# Replacements in a minibinder against a DksA/TraR zinc finger protein

The site on this Pseudomonadota protein, annotated as containing a DksA/TraR C4-type zinc finger domain, posed a problem of mixed chemistry. Its helices and loops presented hydrophobic side chains among arginines and acidic residues, so a binder had to cover nonpolar surface without burying unpaired charges.

Target sequence: MDEIDTSKFRERLETELEELTTLSEDASENRAPVELDQQSVGRLSRMDAMQVQQMAQAVERRRRDRIQKIRRALARIDDGDYGYCHDCDEPIAPGRLEIDPAAHLCVNCA

Starting binder, 77 residues: SEAEREREELEEEADELKKRAKELESRAEEAQSEFEKAGPDTPEAYKLWKEARELYKESDENAEKLVKVFLKLIYSQ

In silico complex, binder last:
Amino acid sequence: MDEIDTSKFRERLETELEELTTLSEDASENRAPVELDQQSVGRLSRMDAMQVQQMAQAVERRRRDRIQKIRRALARIDDGDYGYCHDCDEPIAPGRLEIDPAAHLCVNCA
Amino acid sequence: SEAEREREELEEEADELKKRAKELESRAEEAQSEFEKAGPDTPEAYKLWKEARELYKESDENAEKLVKVFLKLIYSQ
């Protein structure tokens, strides 16, 4: 297997990581007003604030999970373990890695 | 009044964004499920994966719009 293939996957992973990290910084603005809603809003608006907070937290959670998956994949590239299923140690199909460089499970274990 | 009209328009926008959020999430989950069933070395798998990612991104952008609309409702009373 050619080192160029690993370098290409690293570049894709690092690019996505930077994009997600930038979005995480922007998303922090979306939560601040909810922390102040008890002073500024009535009972009905508080329910709406909680729903909006939950939605913003779900978006951030998805982004955070992706960031962690990317970081684990980058660590496996550094360790020389990239491309093997975390659960069964069988090689992950090359096509699966081309589609998602952060994949850590083979099709059978996913 | 104009204030009441603006508030009603914001409330309608919020409802539309909530409905769209459910639609985008459902479509993204469907595309992700179809991707997981596709063979890993097919152009179809890549297309489905890309579609799912784009739908999740759209859903996140829609959620950010909803947060901004809600902030306007809180602070424009």

All structures and outcomes here reflect a computer model's view of the interface, not laboratory measurements.

The binder had two helices joined by a loop, and the second supplied most of the contacts. Its Trp49 lay against the target's Ile99, its middle ran past the target's Val59 and Met55, and its Ile74 reached the target's Val41. Each mutant was made from, and compared with, the best design so far.

## E11Q

For the E11Q mutant, the predicted strength of binding persisted. Glu11, in the binder's first helix, had no steady contact, and the neutral glutamine only grazed the target's Leu44. The charge seemed to matter little, and the starting design was kept.

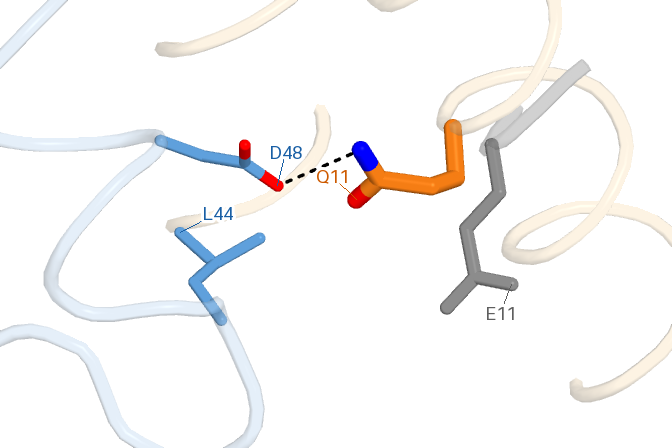
E11Q near the target's Leu44 and Asp48, with the old side chain gray, the new one orange and target residues blue. Here and below, any dashes link polar atoms that lie close in one sampled model; the text goes by what most predictions agree on, which may be fewer bonds.

## L71N

When L71N was introduced, predicted binding was left essentially unchanged. Late in the second helix, leucine had rested on the target's Pro33, whereas the polar asparagine just brushed its Asn30. The binder's Ala21 also reached the target's Met55. The leucine's hydrophobic contact appeared dispensable, but the replacement was not adopted.

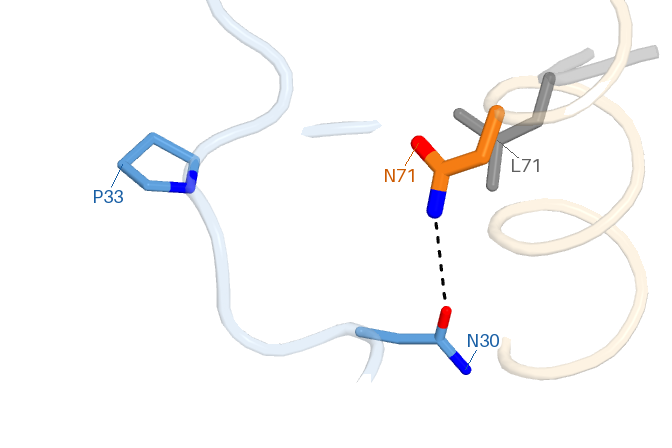
L71N beside the target's Asn30 and Pro33.

## W49F

With W49F in place, modelled binding stayed level. Phenylalanine covered the target's Ile99 and Asp100 as tryptophan had, suggesting that this patch did not need the larger ring system. The starting design remained the reference.

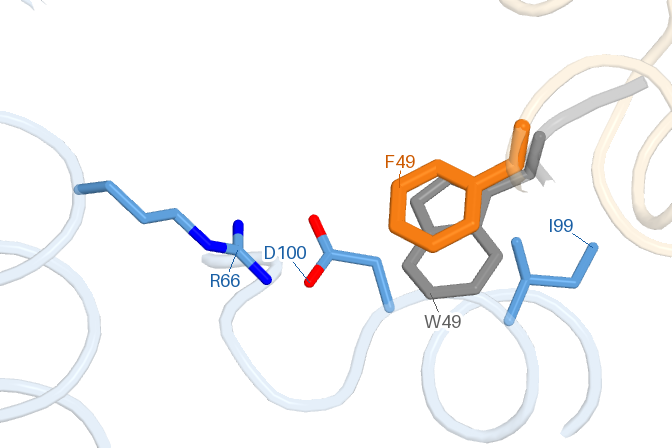
W49F with the target's Arg66, Ile99 and Asp100.

## W49F+F70Y

W49F+F70Y tended to leave predicted binding alone. The binder's Phe49 again preserved the tryptophan's contacts. Its Phe70 had lain on the target's Asp48, Ala49 and Val52; tyrosine exchanged Val52 for Leu44 and formed a hydrogen bond to the backbone of Ala49. That bond brought no net advantage, and neither replacement was kept.

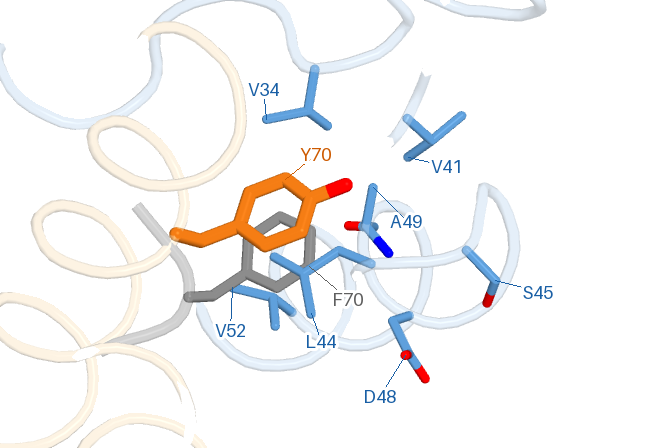
F70Y among the target's Val34, Val41, Leu44, Ser45, Asp48, Ala49 and Val52.

## I74F

In the I74F mutant, the computed interaction with the target was preserved. Near the binder's C terminus, both side chains met the target's Val41, so the ring found no additional partner. The salt bridge from the binder's Arg53 to the target's Glu16 disappeared without evident cost. Isoleucine stayed.

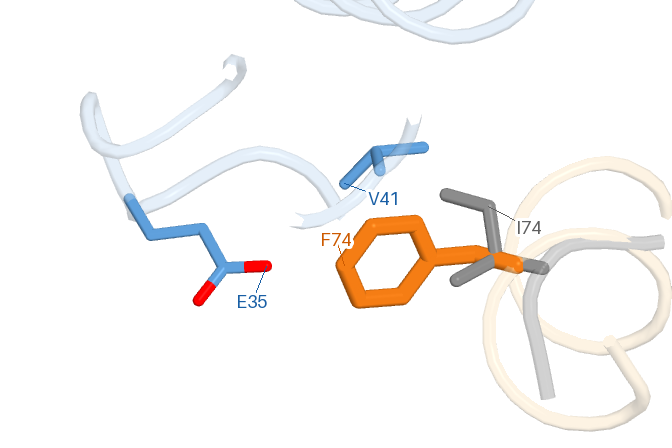
I74F next to the target's Glu35 and Val41.

## W49L+D60P+L71E

In the W49L+D60P+L71E mutant, predicted binding was far weaker than in the best design so far. The model could not place the binder reliably, so no new contacts could be read. The binder's Asp60 had touched the target's Val59 and paired with its Arg62. Proline removed that charge and could have disrupted the helix, making it a plausible but unproven culprit. The mutant was discarded.

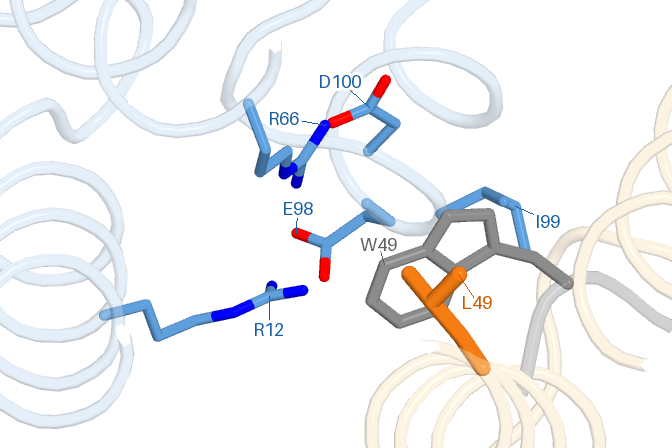
W49L with the target's Arg12, Arg66, Glu98, Ile99 and Asp100.

## Y56W+E64D+L71N

For Y56W+E64D+L71N, the predicted strength of binding grew greatly. Neither Tyr56 nor Glu64, both in the binder's second helix, had held a steady contact. Now tryptophan lay against the target's Arg62, and aspartate formed a salt bridge with its Arg63. The binder's Asn71 skimmed the target's Asn30, Arg31 and Pro33.

A broad aromatic face suits arginine, and the shorter acid may have positioned its charge better. Since L71N alone had been neutral, the other two replacements were the likelier contributors, though neither was isolated. This became the best design so far, despite bringing the binder's Glu61 near the like-charged Glu19 of the target.

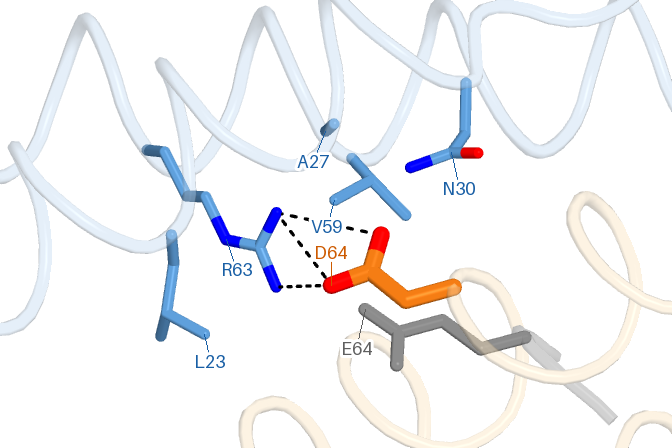
E64D amid the target's Leu23, Ala27, Asn30, Val59 and Arg63.

## E25G+D60V+I74F

When E25G+D60V+I74F was introduced, predicted binding was severely weakened. The binder's Val60 touched the target's Leu23, Val59 and Arg63 but could not pair with Arg62. Binder position 74, which by now met the target's Leu44 and Leu36, moved to Val41, Leu44 and Ala49 as phenylalanine.

The binder shifted, and its Asp64 lost the target's Arg63. Losing both arginine pairings may have outweighed the added packing, and glycine, which like the glutamate made no steady contact, may have loosened the first helix. None was retained.

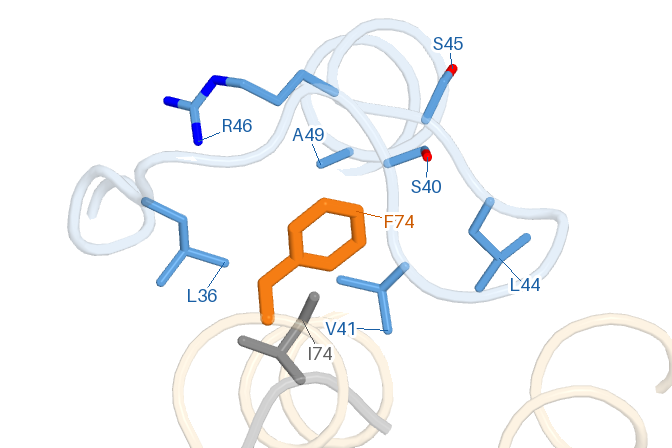
I74F with the target's Leu36, Ser40, Val41, Leu44, Ser45, Arg46 and Ala49.

## E8V+D64N

With E8V+D64N in place, modelled binding fell. Binder position 8 made no steady contact either way. Asn64, close to aspartate in shape but uncharged, settled against the target's Ala27 instead of pairing with Arg63, and the binder's Asp60 also lost its bridge to the target's Arg62. This suggested that the charge at 64 mattered, although the valine could have contributed. Both were dropped.

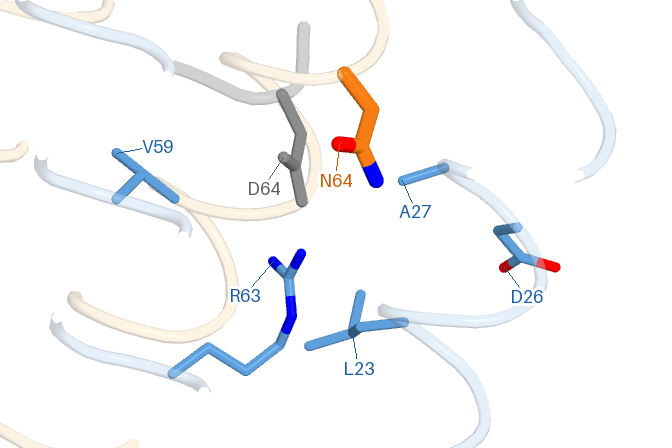
D64N near the target's Leu23, Asp26, Ala27, Val59 and Arg63.

## A14L+W49L

A14L+W49L tended to improve predicted binding. In the first helix, Leu14 lightly touched the target's Leu44, where alanine had made no steady contact. The binder's Leu49 kept the target's Ile99 but released Asp100, and its Lys50 and Arg53 came to rest on those two residues, respectively. The binder's Asp15 also paired with the target's Arg43.

A smaller hydrophobic residue at 49 may have let its neighbors approach, but the two replacements were not separated. Both entered the best design so far.

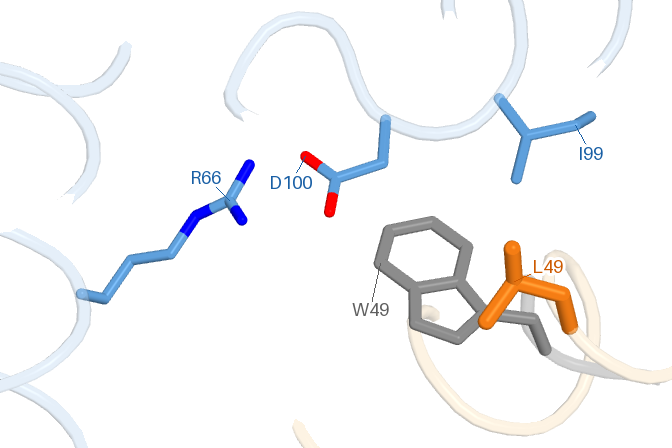
W49L alongside the target's Arg66, Ile99 and Asp100.

## A63S+D64N+I74V

In the A63S+D64N+I74V mutant, the computed interaction was greatly weakened. Binder position 63 slid from the target's Met55 to Val59, Asn64 gave up the salt bridge with the target's Arg63, and the shorter Val74 scarcely reached the target's Leu36. The binder moved on the site, and its Asp60 lost the target's Arg62. Charge pairing and packing had both suffered, so no single replacement could be blamed. The mutant was rejected.

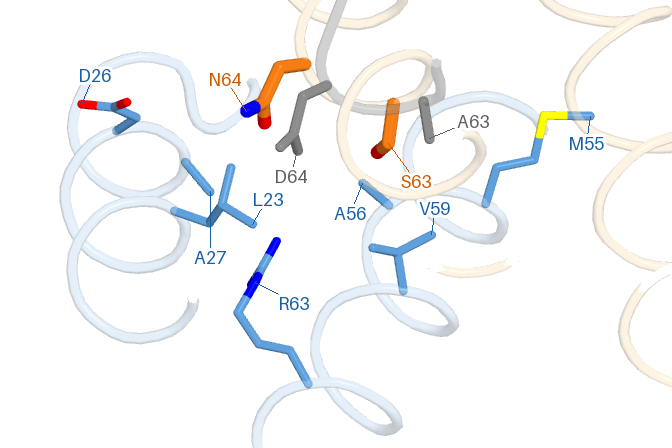
D64N and A63S with the target's Leu23, Asp26, Ala27, Met55, Ala56, Val59 and Arg63.

## A63S

With A63S alone, predicted binding was weaker than in the best design so far. Serine still met the target's Met55, but it placed a hydroxyl against a nonpolar side chain and favors helices less than alanine does. Either could explain the decline. The bridge from the binder's Asp15 to the target's Arg43 also vanished. Alanine was kept.

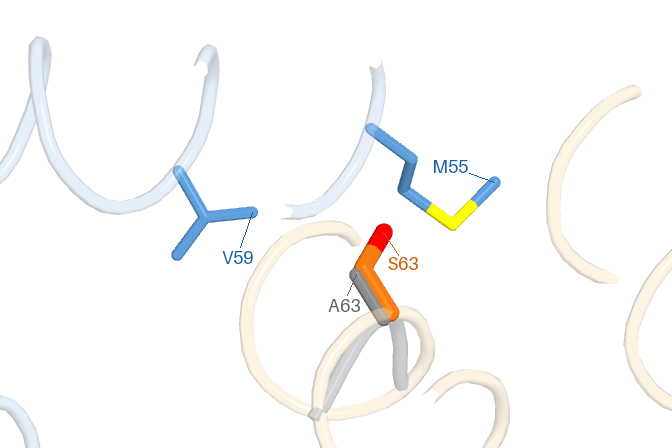
A63S beside the target's Met55 and Val59.

## D15P+A63M+I74V

For D15P+A63M+I74V, the predicted strength of binding shrank sharply. Proline removed the bridge to the target's Arg43 and risked bending the first helix. The binder's Met63 spread beyond the target's Met55 to Ala56 and Val59, while its Leu66 lost the target's Val52 and Met55, as though the added bulk held the helices apart. The binder's Val74 only grazed the target's Val41 and Leu44. Any of these could have hurt, and none was carried forward.

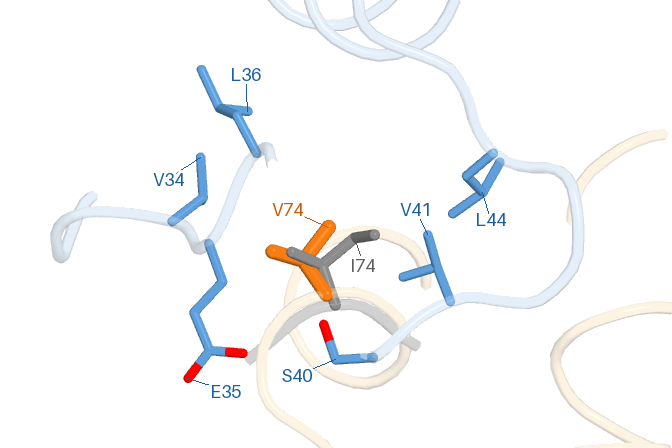
I74V among the target's Val34, Glu35, Leu36, Ser40, Val41 and Leu44.

## D64L+L66F

When D64L+L66F was introduced, predicted binding was markedly weakened. The binder's Leu64 traded the salt bridge with the target's Arg63 for contact with Val59. Its Phe66 met the target's Val52 and Met55, just as leucine had. The missing charge fitted the earlier losses at 64, although crowding by the ring remained possible. Both were discarded.

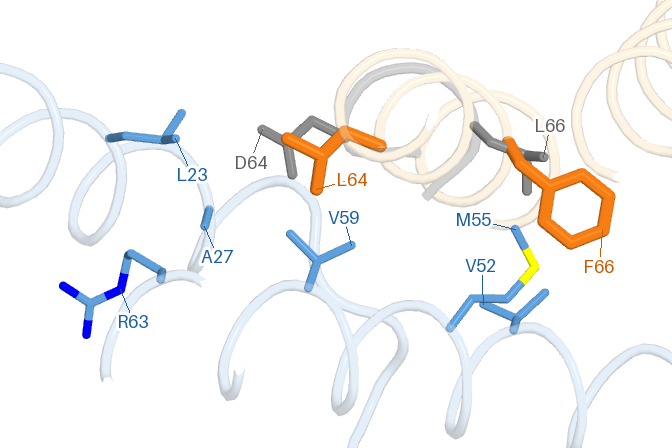
L66F and D64L with the target's Leu23, Ala27, Val52, Met55, Val59 and Arg63.

## E11Q in the updated design

With E11Q in place, modelled binding again stayed level, and the replacement was not kept. Glutamate had brushed the target's Val41, Gly42 and Arg43, whereas glutamine made no steady contact. The binder's Asp15 lost the target's Arg43 too, suggesting that this bridge was dispensable and a poor explanation for the A63S result.

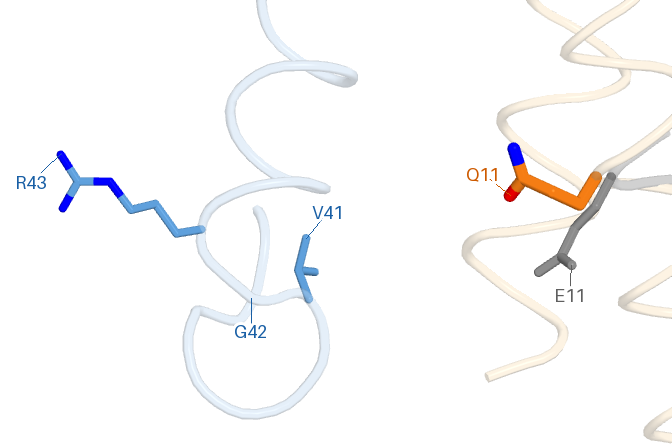
E11Q near the target's Val41, Gly42 and Arg43.

## E9R+Y46L+I74L

E9R+Y46L+I74L tended to leave predicted binding alone. Binder position 9 stayed out of steady contact despite its reversed charge. Early in the second helix, Leu46 covered the target's Gly95 and Arg96 as tyrosine had. The binder's Leu74 kept the target's Leu44 and exchanged Leu36 for Val41, while its Asp41 paired with the target's Arg96. Leucine seemed adequate at both positions, but nothing was adopted.

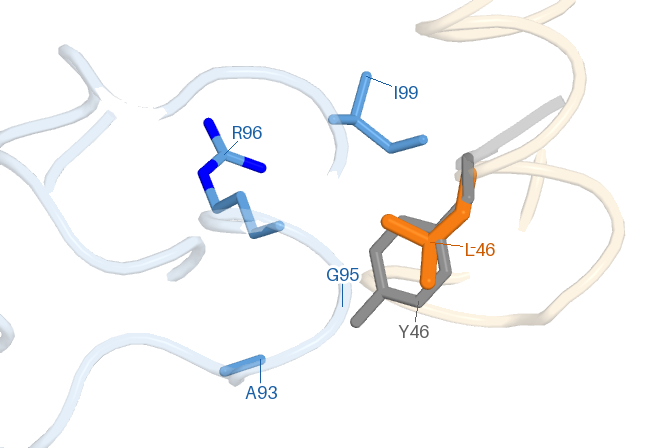
Y46L beside the target's Ala93, Gly95, Arg96 and Ile99.

## Y46L+L66A+Y75E

In the Y46L+L66A+Y75E mutant, the computed interaction was preserved. The binder's Leu46 added the target's Ile99 to its contacts, and its Asp41 again paired with the target's Arg96. Its Ala66 kept the target's Met55 but lost Val52, and its Glu75 gave up the tyrosine's faint contacts around the target's Pro33. Either these losses were cheap or the gains offset them. The best design so far stood.

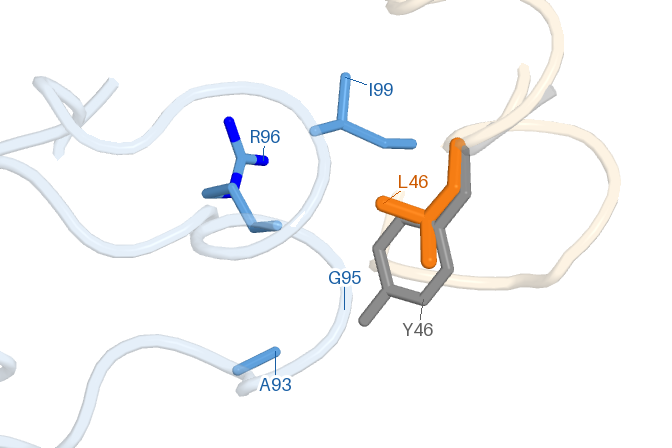
Y46L with the target's Ala93, Gly95, Arg96 and Ile99.

## P40E

In the P40E mutant, predicted binding was stronger than in the best design so far. In the binder's loop, proline had rested on the target's Val107; glutamate only grazed Val107 and Arg96. Salt bridges formed from the binder's Asp41 and Arg53 to the target's Arg96 and Glu16, respectively.

Extra negative charge near the arginine, or a more flexible loop, may have helped. Both bridges had come or gone in neutral mutants, however, so the contacts did not fully explain the gain. P40E was carried forward.

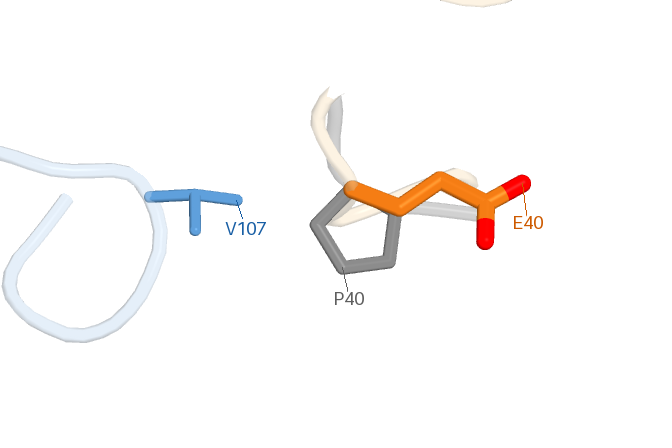
P40E next to the target's Val107.

## D60P+A63E+V67I

For D60P+A63E+V67I, the predicted strength of binding shrank steeply. The binder's Pro60 touched the target's Leu23 and Val59 but could not pair with Arg62. Its Glu63 left the target's Met55 and paired with Arg31, bringing a charge beside the nonpolar Ala56 and Val59. Its Ile67 barely met the target's Val52, on which valine had sat. The binder's Asp64 also lost the target's Arg63. Helix distortion and misplaced charge were both plausible causes, and the mutant was rejected.

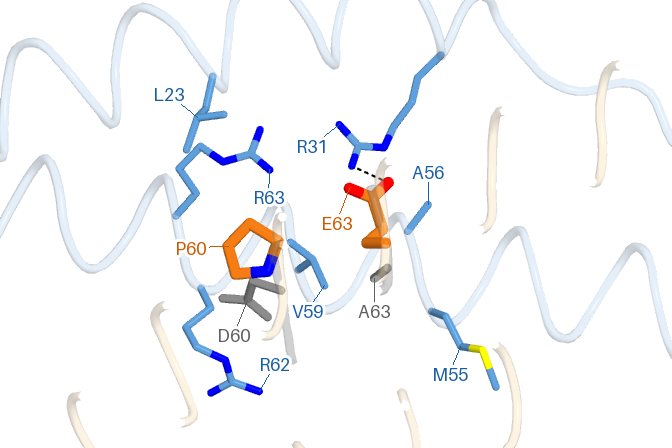
A63E and D60P with the target's Leu23, Arg31, Met55, Ala56, Val59, Arg62 and Arg63.

## What the predictions favored

The best design overall carried A14L+P40E+W49L+Y56W+E64D+L71N. Its modelled interface was confident, and its predicted binding was far better than that of the starting design.

Final sequence: SEAEREREELEEELDELKKRAKELESRAEEAQSEFEKAGEDTPEAYKLLKEARELWKESDENADKLVKVFNKLIYSQ

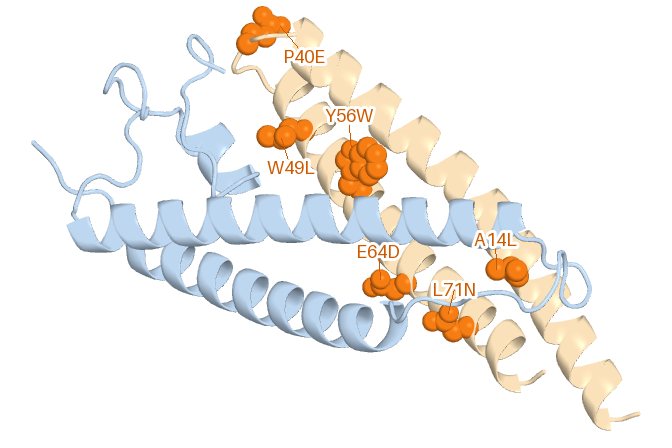
The final complex, with the target pale blue, the binder pale orange and side chains that differ from the start as orange spheres.

The predictions favored an intact second helix presenting aspartates at 60 and 64 to the target's Arg62 and Arg63, with Trp56 also against Arg62. Every mutant that removed either aspartate fared worse, though always alongside other replacements. Binder position 63, facing the target's Met55, did best as a small, nonpolar alanine.

Hydrophobic side chains held the flanks: Leu49 on the target's Ile99, Val67 and Phe70 on its Val52, and Ile74 on its Leu36 and Leu44. Position 74 tolerated leucine, and phenylalanine in the starting design, whereas valine appeared only in much poorer mutants. In the binder's loop, near the target's Arg96, glutamate at 40 was preferred to proline. Binder positions 11, 46 and 71 were more permissive.

The predictions argued against prolines within the helices, against polar or bulky residues at 63, and against trading the two central salt bridges for extra hydrophobic contact.